Minibinder design against an Ig-like domain-containing protein

The target was an Ig-like domain-containing protein from Actinomycetes, possibly a single domain of it.

Target sequence: MRNSQLAPAIAGLGAALAMLAVPSAASAQSTSQTQTQTQAQAQAQALGVHRRSASCTSPSGQKINVSWGDGNVSTTVYFNNHCNQKRWVELKFVKQNHDFFWKCFSVNPRTSGKKKVDNSNPDQVVLTKKKTNC

Starting binder sequence: QESLTYEEFLERAVRLLRRGNPSEETRDRVMQLLFQAQENQEENPEEQDEELLREFMRIERSFLASQEAESQ

Structure prediction before any mutation:
């Protein structure tokens, strides 16, 4: 059978998002962060690949996007900041005794790349305009 | 199968990451491809990035070959 991008499923982009009986319970993400997901993103998130986005102040309609995966000892965050502003990526790590701490780094305007953080499986990732939790 | 759908790519990429025990370099490259695929989908949801899918298949093939060599 010839490879096609399952055009029917993709052609129903809105339907795929609207018809998701199980949007992976990507749950409890910050309401100030964009939670818009494609079908491919929802599937990846269910399998342990996570994503967050936030709108730019400028240019209008652009975003900072980040992603990371589950890990044992570290987290590598892949990012592309389409914004004209510096953005902060802030990761919350919660210990088994429920103590927590934050690790934060900035991403320059119009910059893509990756950053390794020496803790794994953050409980929360927030994309802020100013350093907030550190 | 000569080409890969995005769905197949996602499933195989995550399986490699979760169960394949890849080197840090291989893990990093696959994670970068996953991120880039999402970037491409946001910009051009109707387009399939054949170069990205081909690069993944090359990485997967090399990874499987290295596992086979170790088992000898």
């Amino acid at each position: 059978m010839r490879n096609s991008q399952l055009a029917p499923a993709i052609a129903g982009l809105g339907a795929a998002l609207a018809m998701l009986a199980v949007p992976s319970a990507a749950s409890a993400q910050s309401t100030s962060q964009t939670q818009t997901q494609t079908q491919a993103q929802a599937q990846a998130q269910a399998l342990g690949v996570h994503r967050r986005s936030a709108s730019c102040t400028s240019p209008s309609g652009q975003k900072i996007n980040v992603s990371w995966g589950d890990g044992n000892v570290s987290t590598t965050v892949y990012f592309n900041n389409h914004c004209n502003q510096k953005r902060w990526v802030e990761l919350k790590f919660v210990k088994q005794n429920h103590d927590f701490f934050w690790k934060c780094f900035s991403v320059n305007p119009r910059t893509s790349g990756k950053k390794k953080v020496d803790n794994s499986n953050p409980d929360q990732v927030v994309l802020t305009k100013k350093k907030t939790n550190c | 199968q000569e080409s890969l759908t995005y769905e197949e790519f996602l499933e195989r990429a995550v399986r490699l990451l979760r169960r394949g025990n890849p080197s840090e370099e291989t893990r990093d490259r696959v994670m970068q491809l996953l991120f880039q695929a999402q970037e491409n989908q946001e910009e051009n949801p109707e387009e399939q990035d054949e170069e990205l899918l081909r690069e993944f298949m090359r990485i997967e093939r090399s990874f499987l070959a290295s596992q086979e060599a170790e088992s000898q």

However plausible they may seem, all structures and binding effects described here were computed, not measured.

The first mutant carried F35→L, in helix 2 of the binder, and its predicted affinity was far lower than that of the starting design. The phenylalanine had rested against the target's N65, V66, S67, Y78, F79 and N80, a patch of β-strand surface. With leucine, the binder could not be placed reliably on the target. Leucine is also hydrophobic, so the loss suggested that size and shape mattered here. The starting sequence remained the working design.

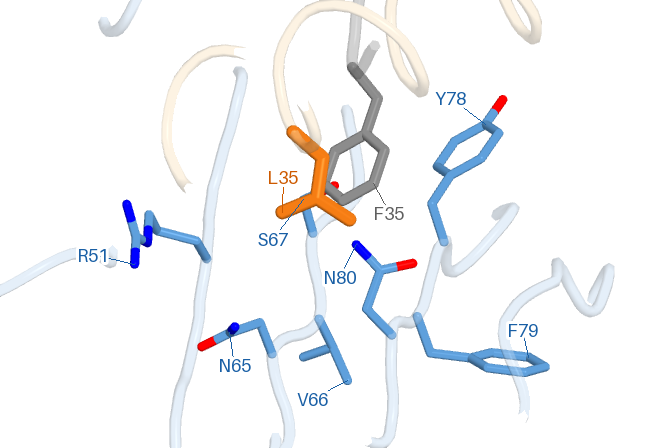
F35→L is shown with target R51, N65, V66, S67, Y78, F79 and N80, with the old side chain gray, the new one orange and the target's residues blue. Throughout, dashed lines are the polar contacts of just the one model drawn; a bond that most other predictions lack is treated as absent in the text.

E47→M, in a binder loop, left predicted affinity about the same. Neither glutamate nor methionine made lasting contact with the target, so the added hydrophobic side chain had no partner. Elsewhere, binder M31 gained contact with target V49, while binder D28 and E39 stopped packing against target K114 and N65, respectively. The change was not kept.

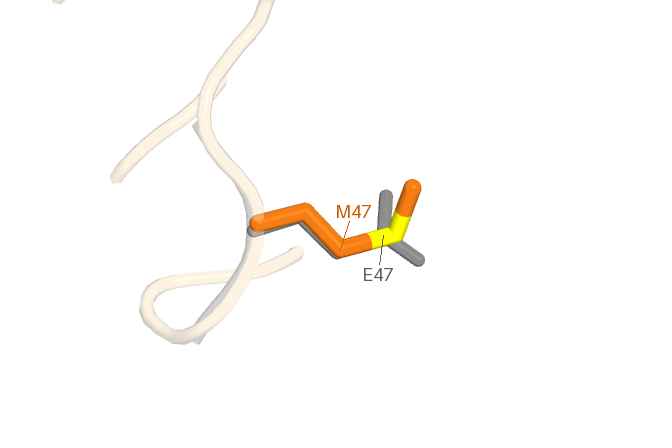
E47→M is shown with the old binder laid onto the new pose and no target residue near enough to draw.

The predicted effect of D28→E, in helix 2, was neutral. The aspartate had hydrogen-bonded to target Y78 and formed a salt bridge with target K114, against which it also packed. The longer glutamate kept the salt bridge and made a backbone hydrogen bond with Y78, although binder R27 lost its hydrogen bond to the backbone of target D70. Either acid appeared to serve, and the working design retained D28.

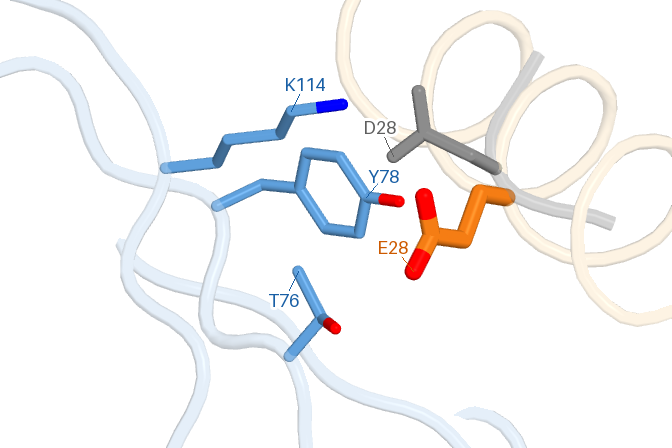
D28→E is shown beside target T76, Y78 and K114.

At the same position, D28→N was computed to be unfavorable. Asparagine is close to aspartate in size but has no charge. It made a backbone hydrogen bond with target Y78 but no salt bridge with K114, and the binder shifted, bringing its M31 against target V49. The bond from binder R27 was lost again, but glutamate had tolerated that, so the missing negative charge was the likelier cause. The change was dropped.

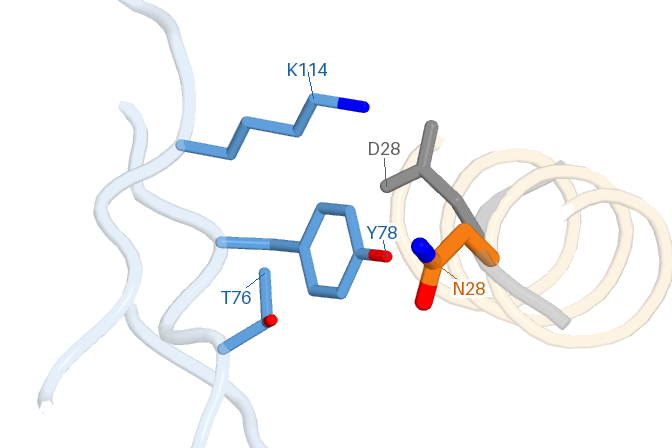
D28→N is shown with target T76, Y78 and K114.

P45→A, in a binder loop, made little difference to predicted affinity. Neither residue had a steady partner on the target. The binder moved, gaining a backbone hydrogen bond between its D28 and target Y78 and contact between its M31 and target V49. It lost the salt bridge from its E24 to target K116 and the packing of D28 on target K114. These gains and losses may have balanced, and proline stayed.

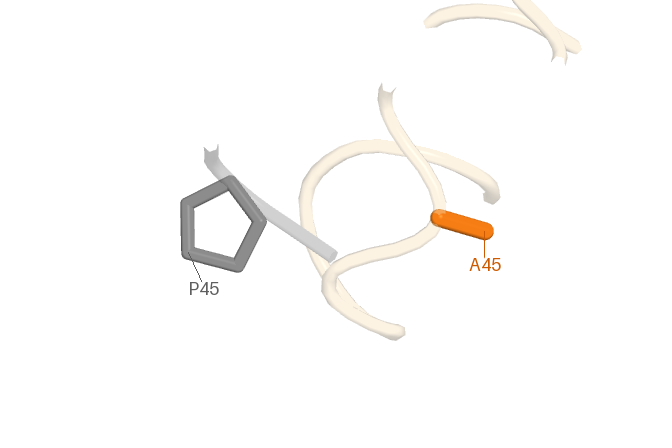
P45→A is shown with the old binder superimposed on the new pose and no target residue within drawing range.

With E43→Y, in helix 2, predicted affinity was lower. The glutamate had only grazed target H82, and the tyrosine found no lasting contact. The binder settled differently, with its V14 reaching target Q43 and A44 and its M31 reaching V49, while its D28 lost hold of both Y78 and K114. Losing that salt bridge may have contributed, though the contacts did not explain why the binder moved. The mutant was set aside.

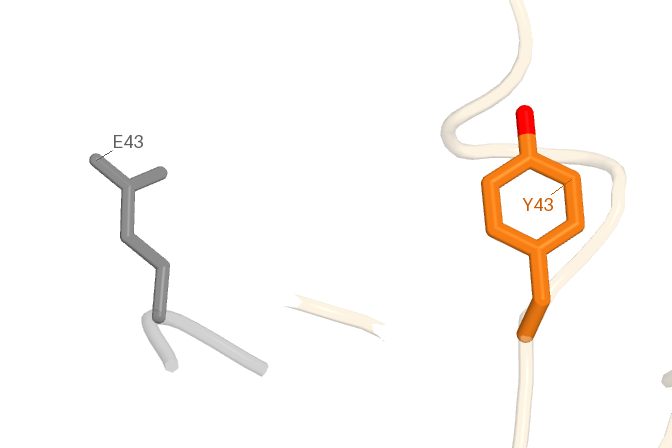
E43→Y is shown with the old binder overlaid on the new pose and no target residue close enough to appear.

F35→I had a negative predicted effect. Of the patch that phenylalanine had covered, the shorter, β-branched isoleucine touched only target S67 and Y78. Binder V14 picked up target V49, and binder E24 lost its salt bridge to target K116. As with leucine, an aliphatic side chain seemed a poor substitute for the broad ring, and F35 was retained.

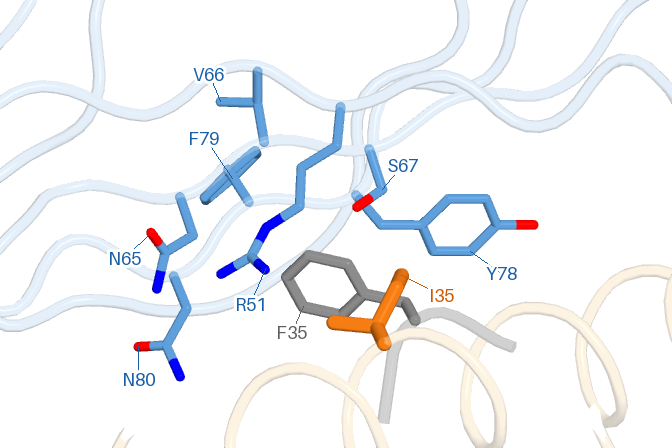
F35→I is shown against target R51, N65, V66, S67, Y78, F79 and N80.

E39→P, one helical turn further on, was computed to be strongly unfavorable. The glutamate had formed a salt bridge with target R51 and hydrogen bonds with N65, N80 and H82. The mutant yielded no trustworthy model of the complex. Proline cannot make those side-chain interactions and also disrupts helices, so either effect could have been responsible. E39 stayed in place.

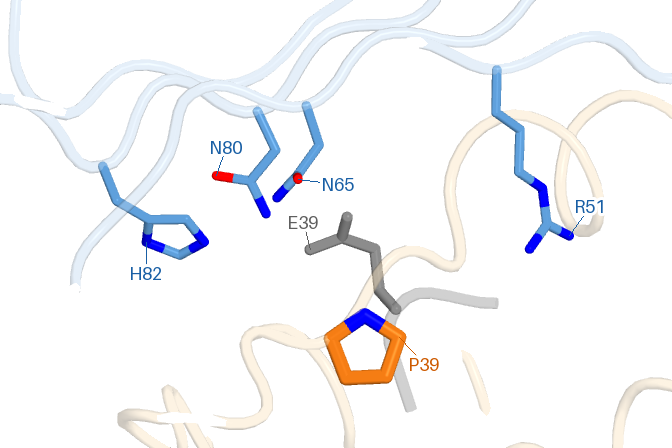
E39→P is shown with target R51, N65, N80 and H82.

Predicted affinity fell steeply with F35→D. The ring's contacts with the target strands gave way to an uncertain binding position. Aspartate is short and charged, so it probably could not cover the patch and would have been costly to shield from water there. The working design was still the starting sequence.

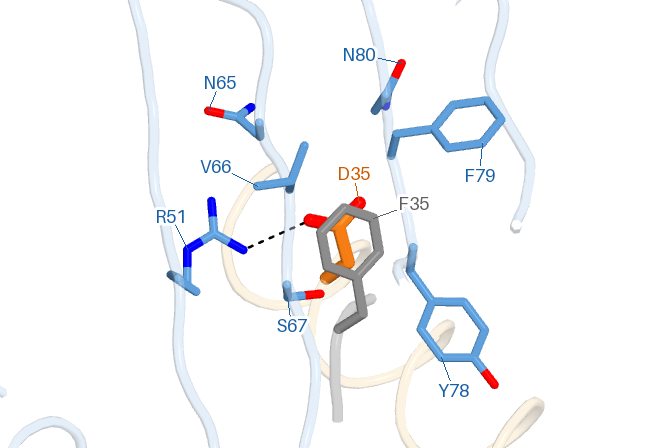
F35→D is shown beside target R51, N65, V66, S67, Y78, F79 and N80.

E11→V, in helix 1 of the binder, gave a higher predicted affinity. The glutamate had made no steady contact, and the valine only brushed target Q43. However, the binder shifted so that its V14 met target A44 and its M31 met target V49. A small nonpolar residue may have let helix 1 sit more comfortably against the target's helix, though similar contacts had appeared in mutants that gained nothing. This mutant became the working design.

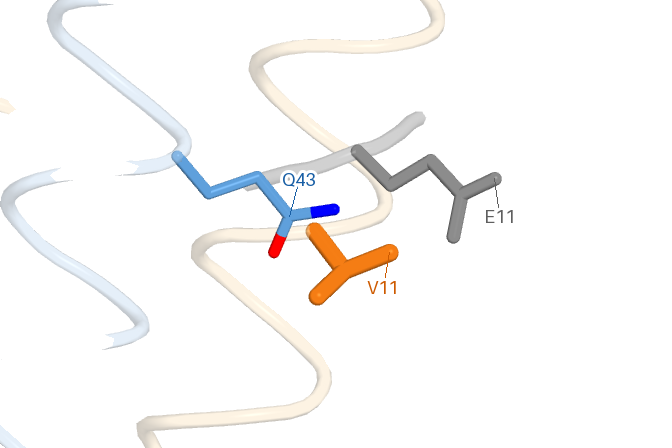
E11→V is shown next to target Q43.

On that background, the predicted effect of Q32→R, in helix 2, was negative. Arginine lay against target Y78 as glutamine had, but the binder moved and its L10 lost contact with target A40. A positive charge near target K114 may have been unwelcome, although the contacts did not establish this. The change was not carried forward.

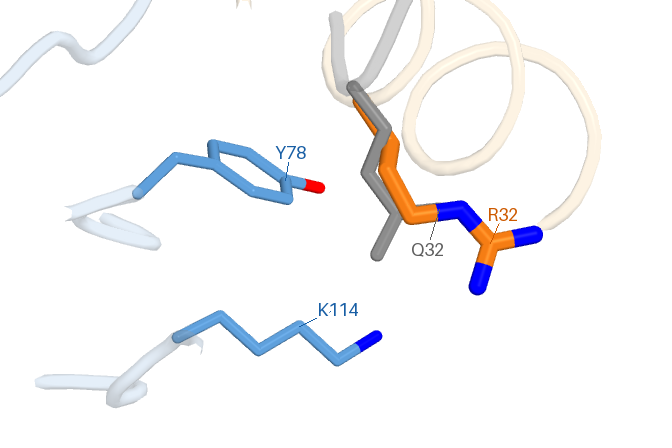
Q32→R is shown with target Y78 and K114.

M31→N, at the neighboring position, lowered predicted affinity. The methionine had reached target V49, W68 and Y78, whereas asparagine touched only Y78. Binder R27 also lost its hydrogen bond to the backbone of target D70. A short polar amide probably could not replace a long, flexible nonpolar chain among these hydrophobic and aromatic residues, and M31 was kept.

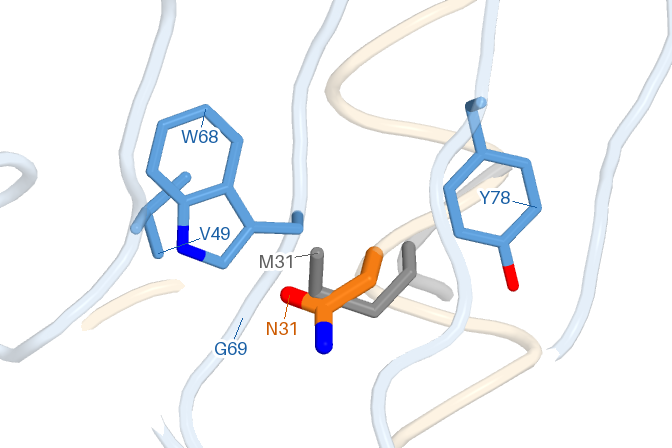
M31→N is shown among target V49, W68, G69 and Y78.

Predicted affinity was essentially unchanged by R27→T, in helix 2. The arginine's hydrogen bond to the backbone of target D70 disappeared, and threonine made no lasting contact. As the binder shifted, its R18 formed a salt bridge with D70 and a hydrogen bond to the backbone of target L47, which may have compensated. The working design kept R27.

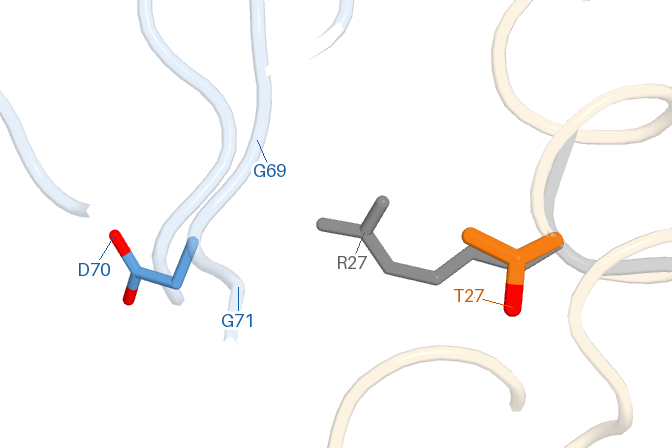
R27→T is shown near target G69, D70 and G71.

V14→A, in helix 1, was computed to be strongly favorable. The valine had touched target A44 and L47. Despite being smaller, alanine kept those contacts and also reached target V49. This suggested a tight spot where a lone methyl group allowed a closer fit, and alanine's preference for helices may have helped too. The change joined E11→V in the working design.

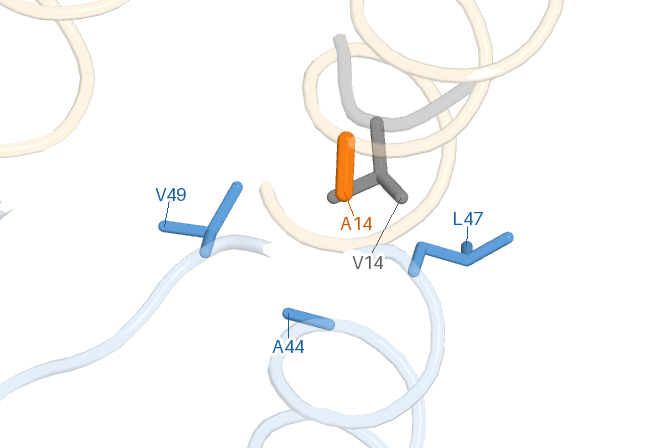
V14→A is shown against target A44, L47 and V49.

A14→L at that same site made predicted affinity much lower. Leucine still touched target A44, L47 and V49, but the binder was displaced. Its E7 lost packing against target Q37 and A40, and its L10 also came away from A40. Leucine favors helices too, so its bulk was the likely problem, levering the early part of helix 1 off the target. Alanine was retained.

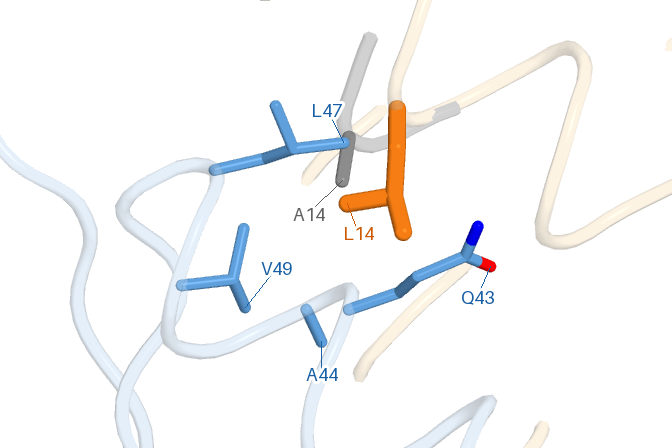
A14→L is shown with target Q43, A44, L47 and V49.

Q38→L, in helix 2, had a strongly negative predicted effect. Both side chains lay against target R51, and the only contact lost was the packing of binder E7 on target Q37. The contacts did not account for so large a drop, though a polar amide may suit the charged arginine better than leucine does. The mutant was discarded.

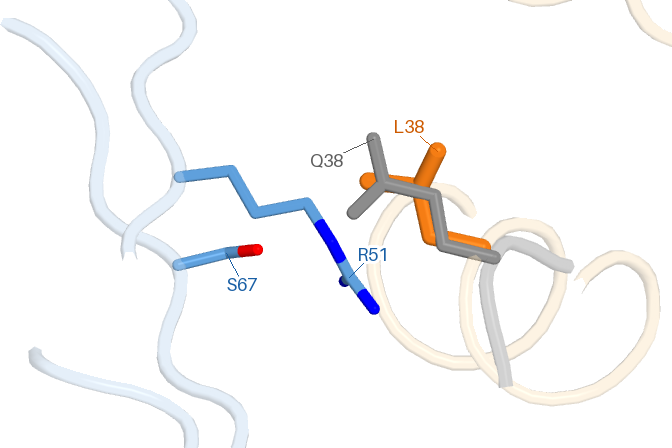
Q38→L is shown beside target R51 and S67.

F35→M was computed to be unfavorable. Methionine reached target V66, Y78, F79 and N80 but missed N65 and S67. Binder D28 gained packing on target Y78 and K114, binder M31 traded target V49 and G69 for S67, and binder E42 lost its hydrogen bond to target N65. Even a long, flexible side chain apparently could not match the flat ring, so F35 remained.

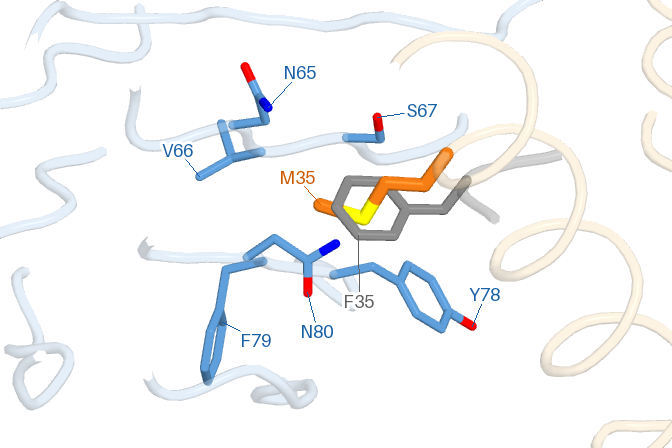
F35→M is shown against target N65, V66, S67, Y78, F79 and N80.

The best design overall carried E11→V/V14→A. Its predicted affinity was far higher than that of the starting design, and its interface was modelled with confidence.

Final binder sequence: QESLTYEEFLVRAARLLRRGNPSEETRDRVMQLLFQAQENQEENPEEQDEELLREFMRIERSFLASQEAESQ

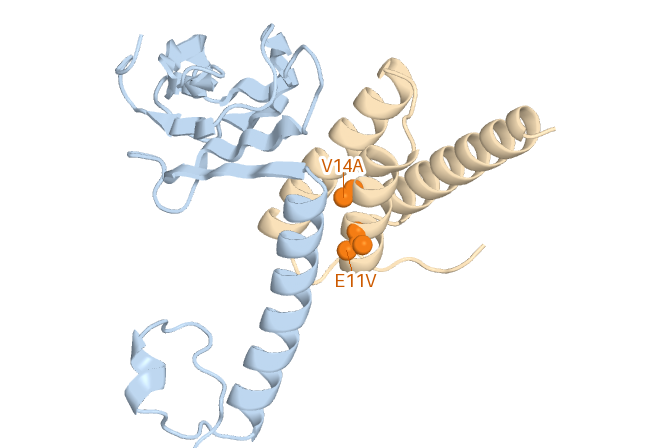
The whole final complex is shown with the target pale blue, the binder pale orange and the side chains that differ from the start as orange spheres.

On the target's strands, the predictions favored a binder with phenylalanine at position 35, where leucine, isoleucine, methionine and aspartate all fared worse. They also favored a long nonpolar residue at 31 against target V49, W68 and Y78, and an acid at 28 to pair with target K114. Glutamine was preferred to arginine at 32 and to leucine at 38. In the final model, binder E39 hydrogen-bonded to target N65, N80 and H82, while binder E42 engaged R51 and N65, although only proline was tried at 39 and nothing at 42.

Against the target's helix, the predictions favored a close fit, with alanine at binder position 14 facing target A44, L47 and V49, and valine over glutamate at 11. Binder E7 and L10 extended this contact to target A40, and binder R18 paired with target D70. The changes tried at loop positions 45 and 47 offered no predicted gain, and R27 appeared replaceable. The predictions argued against bulk at 14, loss of the charge at 28, a short polar residue at 31, loss of the ring at 35, proline at 39 and tyrosine at 43.